The target was small ribosomal subunit protein bS20 from Opitutae: MANTKSAIKNIRKTAGQTQRNMAIKSRLKTLKKKVVVAAESGDKDATKVAAIAFVSALDKAAKTKIIHQNSARRLKASCAKYIFA

The starting binder was a 114-residue nanobody: QVQLVETGGGLVQPGGSLRLSCTASGFTFSDSSMTWYRQAPGKQRELVAVITEGSLWINYTDSVRGRFTISRDNTKNMVYLQMNSLKPEDTAVYYCNVINSKSWGQGTQVTVSS

Computed backbone of the complex, before any changes:
């Protein structure tokens, strides 16, 4: 027997999660671009800052299942060389 | 305004240990990635260690891996760097910072000399 209050709450929660997930994925794309642009400019300090920000966002997204762990692991491995180059 | 105060430096013999502390203010510490840098005389400031706020991703430059440990205490707004098995090459002024900040503290001098 379905609870109408529970059903309405689930619909609102799912819509909010979808919007948040899309915003997080958009932010990840932006952060990845910032790493690439900084690396191509040759500015090592800006590249480190951008790479650390991207790693932090990747960890958060993977922990909340917005992206797959394997995808996050691969991207973080590629960033470590920029962080400590 | 970001403010960073580094303490705990000193003169030690090779093989010795030091624990550096960093008090941070002017930003939401628990939401920030924190770093340690060092600058040896005549050299550029280099990143030594990183600790992120989220999943506690921790990483080090190769020359200190296995000897240095970064940690943080979000209740005190503090970052630490435990430095073991110190070498003369570790001689530098050490700075903590938050990602994206261009403000720097005075740093703390670490000198490793026989």
């Amino acid at each position: 027997m379905a609870n109408t209050k529970s059903a309405i709450k689930n619909i609102r929660k799912t819509a909010g999660q979808t919007q948040r997930n899309m915003a997080i994925k958009s932010r990840l794309k932006t952060l990845k671009k910032k790493v690439v642009v900084a690396a191509e400019s040759g500015d090592k300090d800006a590249t480190k800052v951008a790479a650390i920000a991207f790693v932090s966002a990747l960890d958060k997204a993977a922990k909340t299942k917005i992206i797959h762990q394997n995808s996050a692991r691969r991207l973080k491995a590629s960033c470590a060389k920029y962080i400590f180059a | 305004q970001v403010q960073l105060v580094e303490t705990g430096g000193g003169l030690v013999q090779p093989g010795g240990s030091l624990r550096l502390s960093c008090t941070a203010s002017g930003f939401t510490f628990s939401d920030s990635s924190m770093t340690w840098y060092r600058q040896a005389p005549g050299k550029q400031r280099e990143l030594v260690a990183v600790i992120t706020e989220g999943s506690l991703w921790i990483n080090y430059t190769d020359s200190v891996r296995g000897r240095f440990t970064i940690s943080r205490d979000n209740t005190k707004n503090m970052v630490y760097l435990q430095m073991n098995s110190l070498k003369p090459e570790d001689t530098a002024v050490y700075y903590c910072n938050v990602i994206n900040s261009k403000s720097w503290g005075q740093g703390t001098q670490v000198t490793v000399s026989s």

The site lay on a helical surface of the target, where hydrophobic V49, I52, V55, I83 and F84 were accompanied by polar S56, D59 and several lysines. The nanobody met it with CDR2, CDR3 and framework residues L47 and T61. Numbering is sequential along each chain and follows no antibody scheme. Nothing here was measured; every structure and outcome was computed. Each mutant was made from, and compared with, the best design so far, called the incumbent.

Modelling S33P, in CDR1, suggested much better binding. The serine had only grazed target I52 and S56, whereas the proline ring rested against I52. In CDR2, binder T52 gained a hydrogen bond to target D59, and binder L56 reached target K63. Proline plausibly offered a better hydrophobic fit and helped seat the neighbouring loop. This mutant became the incumbent.

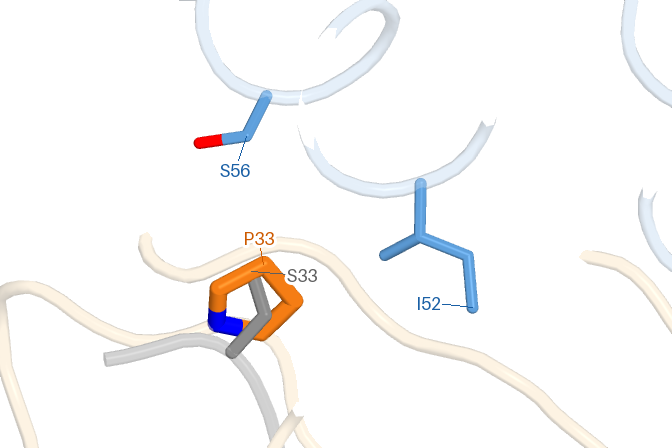
S33P is shown with the old side chain in gray, the new one in orange, and target I52 and S56 in blue. Here and below, any dashes link polar atoms that lie close in one sampled model; the discussion ignores those that don't recur across predictions.

The P33I/I99L/N100D mutant's predicted grip was looser than the incumbent's. Binder I33 added contact with target S56, and L99 and D100 in CDR3 lay against target V49. However, binder T52 lost its hydrogen bond to target D59, and framework L47 left target I83. These losses elsewhere may have outweighed the local gains.

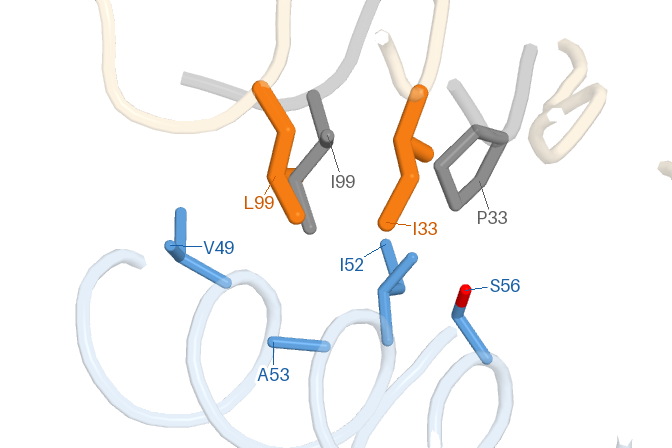
I99L and P33I are shown with target V49, I52, A53 and S56.

The computed outcome of E53V/L56V/N100D was a large loss of binding. Binder E53 had hydrogen-bonded to target S56, and binder L56 had leaned on target D59 and K63. Valine cannot supply that hydrogen bond, but the mutant could not be placed reliably on the target, so the cause remained uncertain.

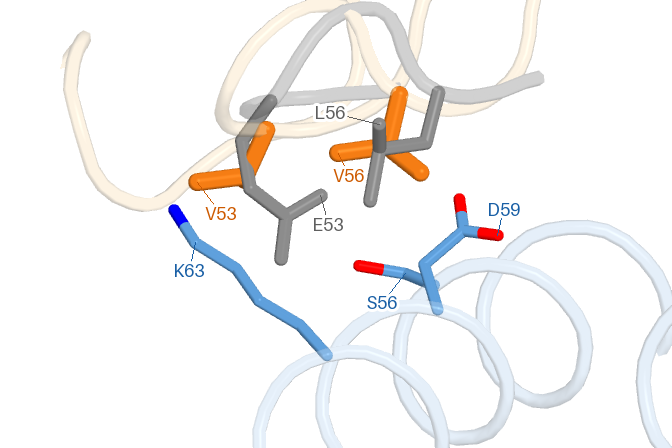
L56V and E53V appear with target S56, D59 and K63.

For L56E, in CDR2, predicted binding roughly held. Leucine's contacts gave way to a salt bridge with target K63, but the glutamate also sat near the like charge of target D59. Attraction and repulsion may have cancelled, and leucine was retained.

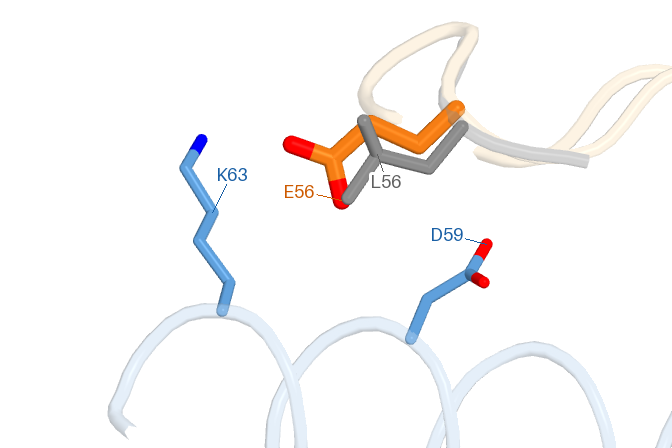
L56E is shown beside target D59 and K63.

Relative to the incumbent, N100G kept predicted affinity near baseline and was not adopted. Asparagine and glycine alike only brushed target V49, suggesting that this CDR3 side chain contributed little.

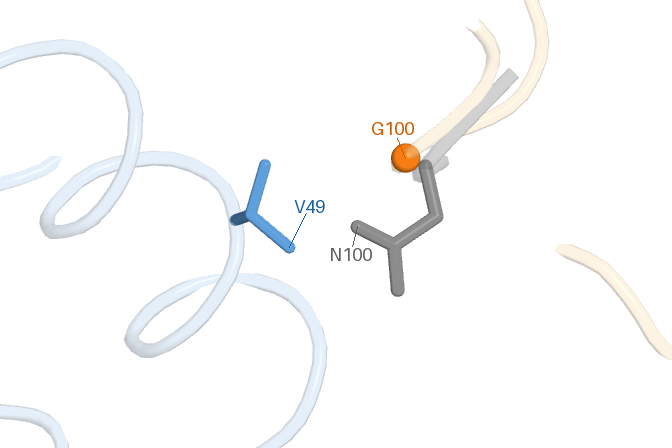
N100G is shown beside target V49.

Modelling I99P, in CDR3, suggested better binding, and the mutation was carried forward. Isoleucine had touched target I52 and A53, while proline kept only I52, so the contacts did not explain the gain. Proline restricts the backbone and may have held the loop in a favorable shape.

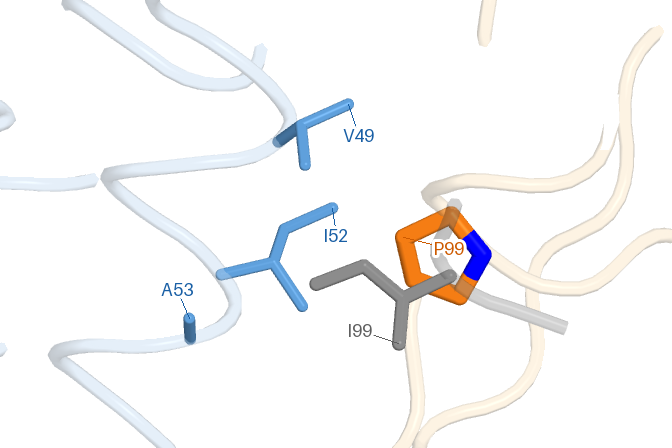
I99P appears with target V49, I52 and A53.

The P33S/T35N/E53D mutant was predicted to grip far more loosely. Serine gave up proline's close contact with target I52, which binder position 35 hardly reached with either side chain. Binder D53 kept the hydrogen bond to target S56 and added a salt bridge to K60, and binder W57 gained target A80. Yet binder L47 and T52 lost their packing against target K48 and D59, respectively. Undoing S33P was a likely contributor, though the three effects were not separated.

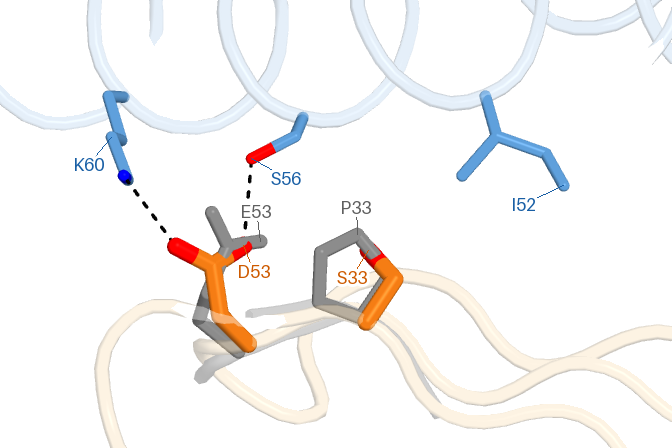
E53D and P33S are shown with target I52, S56 and K60.

For V50F/T52I/N100L, the computed result was a steep loss, and no trustworthy bound arrangement emerged. In the incumbent, binder V50 had nestled against target I52 and F84, binder T52 had hydrogen-bonded to target D59, and binder N100 now lay against target V49. Crowding by phenylalanine and removal of the threonine hydroxyl were both possible causes.

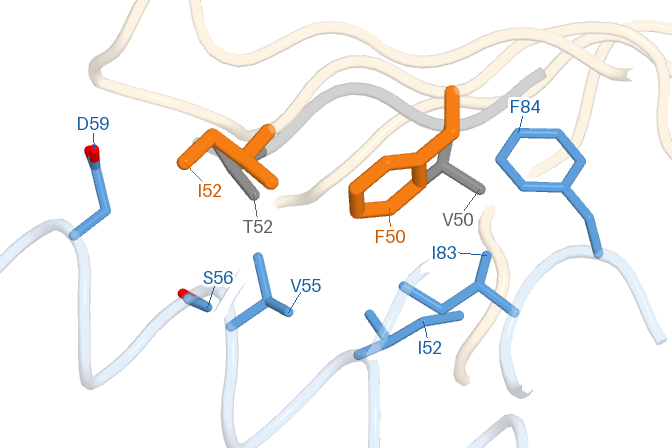
Binder mutations V50F and T52I appear with target I52, V55, S56, D59, I83 and F84.

With N100K, modelled binding stayed about level. Lysine made less contact with target V49 than asparagine had, apparently at little cost, and the incumbent stood.

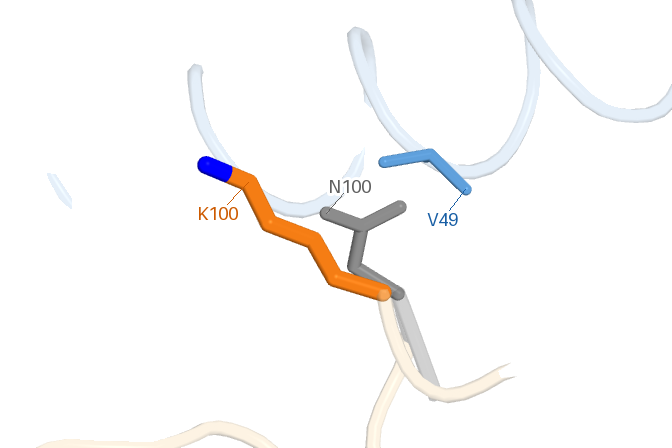
N100K is shown beside target V49.

Against the incumbent, L56G/W57Y/N100G raised predicted affinity. Binder Y57 preserved tryptophan's contacts with target V55, K76 and I83. The glycines largely withdrew, G56 from target D59 and K63 and G100 from target V49, while binder T52 gained contact with target S56. Less bulk may have let CDR2 settle more comfortably, but no single mutation could be credited. All three were carried forward.

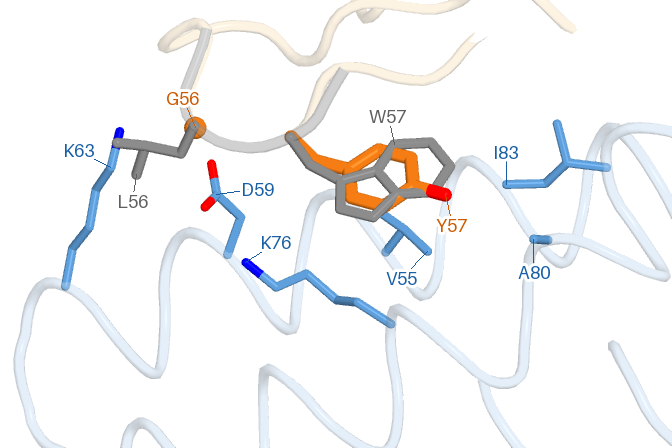
W57Y and L56G appear with target V55, D59, K63, K76, A80 and I83.

Evaluating G100Y suggested essentially unchanged binding in the model. Even a large aromatic ring only skimmed target V49, as glycine had, which fitted a position at the rim of the interface. Glycine stayed.

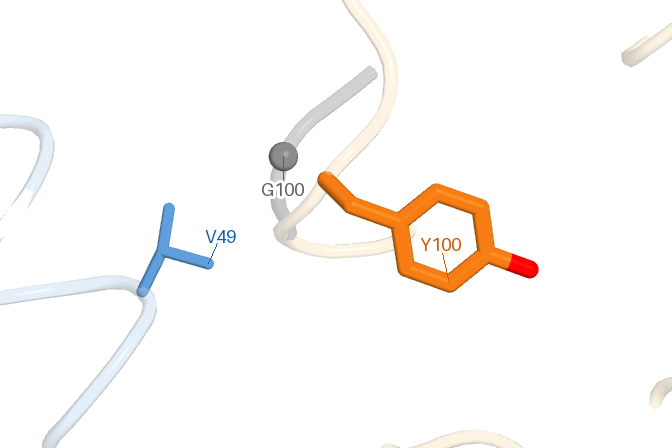
G100Y is shown beside target V49.

The Y57T mutant's expected grip was far looser. Threonine formed a hydrogen bond to target K76 but surrendered the ring's contacts with V55, K76 and I83. Tryptophan and tyrosine had both covered this patch, so a broad surface against the hydrophobic residues and lysine's long carbon chain seemed to matter more than the new polar bond.

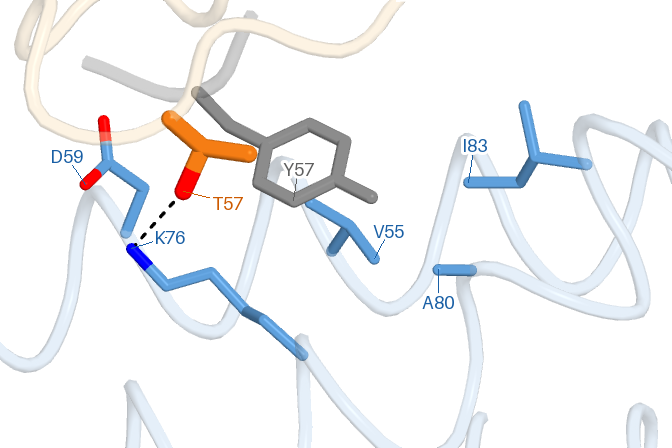
Y57T appears with target V55, D59, K76, A80 and I83.

The predicted outcome of G56W was no appreciable change in binding, and it was not kept. Tryptophan spread across target D59, K60 and K63, where glycine had made little contact. Covering these charged side chains, which are well accommodated in water, apparently earned little.

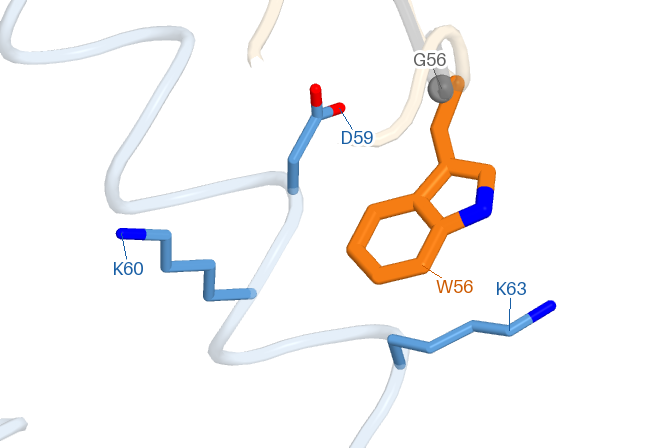
G56W is shown with target D59, K60 and K63.

With T52A, in CDR2, computed binding worsened. Threonine had rested against target S56 and hydrogen-bonded to D59, whereas alanine scarcely reached either. A hydroxyl is a good partner for a carboxylate, and its removal, along with the lost packing, probably explained the decline.

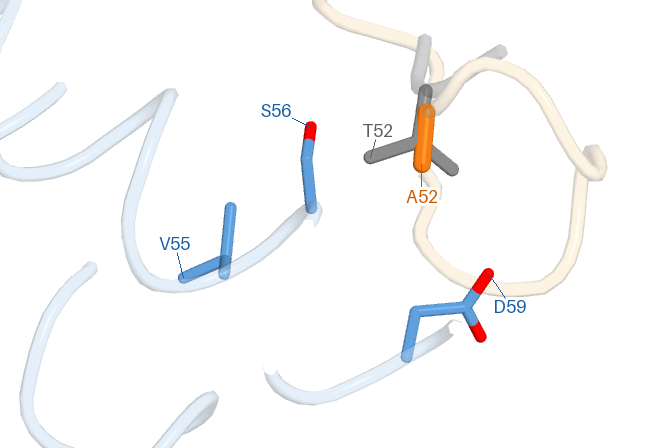
T52A appears with target V55, S56 and D59.

Compared with the incumbent, P33T lowered predicted affinity. Threonine still lay against target I52, but binder V50 lost its contact with that residue. As with serine and isoleucine here, contacts elsewhere differed from those seen with proline, suggesting that the ring helped position the wider interface.

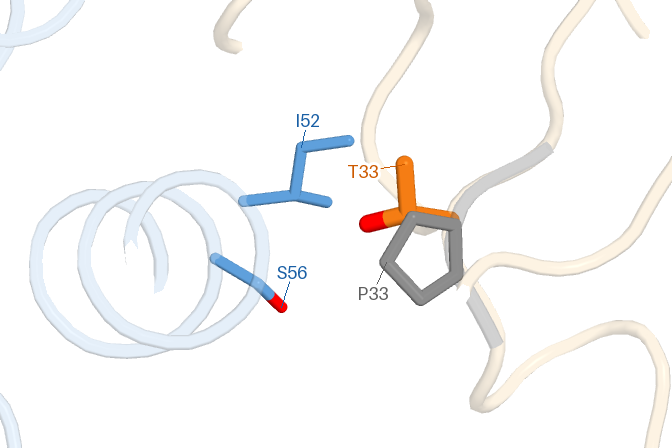
P33T is shown with target I52 and S56.

Modelling G54P, in CDR2, suggested poorer binding. The backbone hydrogen bond to target K63 survived, so the contacts offered no explanation. Proline may have strained a loop that relied on glycine's backbone freedom.

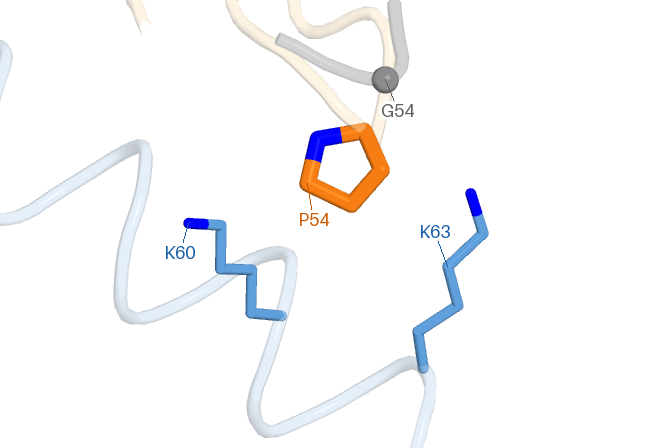
G54P is shown with target K60 and K63.

The V50Y mutant's modelled grip was much looser. Tyrosine kept valine's contacts with target I52 and F84 and added V55 and I83. However, binder Y57 lost target I83, and binder T52 lost target S56. The larger ring probably crowded a space that valine already fitted, displacing its CDR2 neighbours.

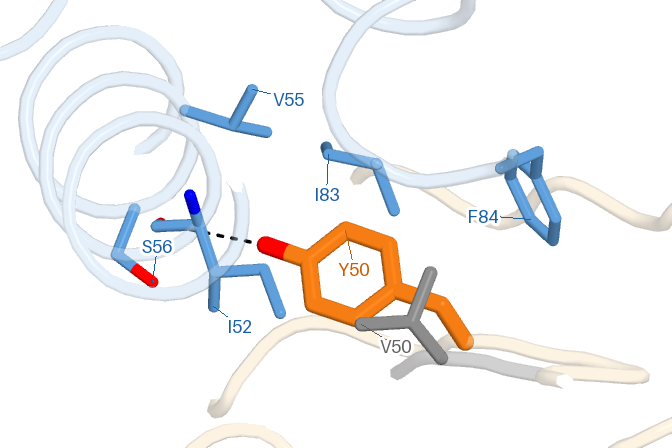
V50Y appears with target I52, V55, S56, I83 and F84.

The best design overall carried S33P/L56G/W57Y/I99P/N100G and was predicted to bind far better than the starting nanobody, with a confidently modelled interface: QVQLVETGGGLVQPGGSLRLSCTASGFTFSDSPMTWYRQAPGKQRELVAVITEGSGYINYTDSVRGRFTISRDNTKNMVYLQMNSLKPEDTAVYYCNVPGSKSWGQGTQVTVSS

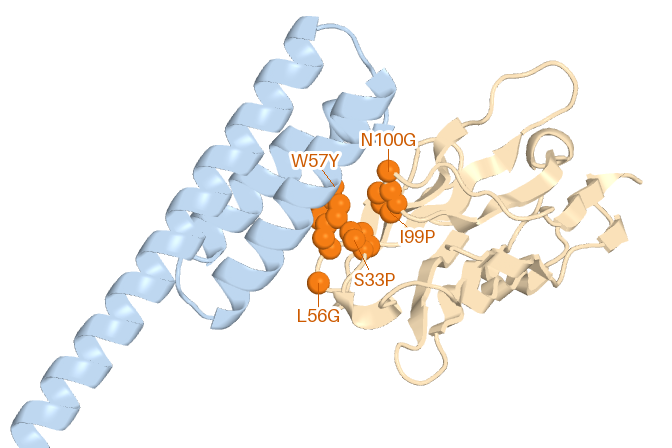
The final complex is shown with the target in pale blue, the binder in pale orange, and side chains that differ from the start as orange spheres.

The predictions favored a binder that surrounded target I52 with compact, nonpolar side chains: prolines at binder positions 33 and 99, and valine at 50. They also favored an aromatic residue at binder position 57 to cover target V55, K76 and I83. Binder L47, N59 and T61 completed the contact around target F84, though none was varied.

On the polar side, the favored CDR2 offered threonine at 52 for target D59 and glycine at 54, whose backbone bonded to target K63. Binder E53 ended with a hydrogen bond to target S56 and a salt bridge to K60, but was never mutated alone. Binder positions 56 and 100 tolerated very different side chains, and no single mutation at either brought a clear gain. The predictions argued against replacing binder P33, putting a bulky ring at 50, trimming 52 to alanine, placing proline at 54 or removing the ring at 57. Added contact alone was a poor guide, especially when it came at the expense of contacts already in place.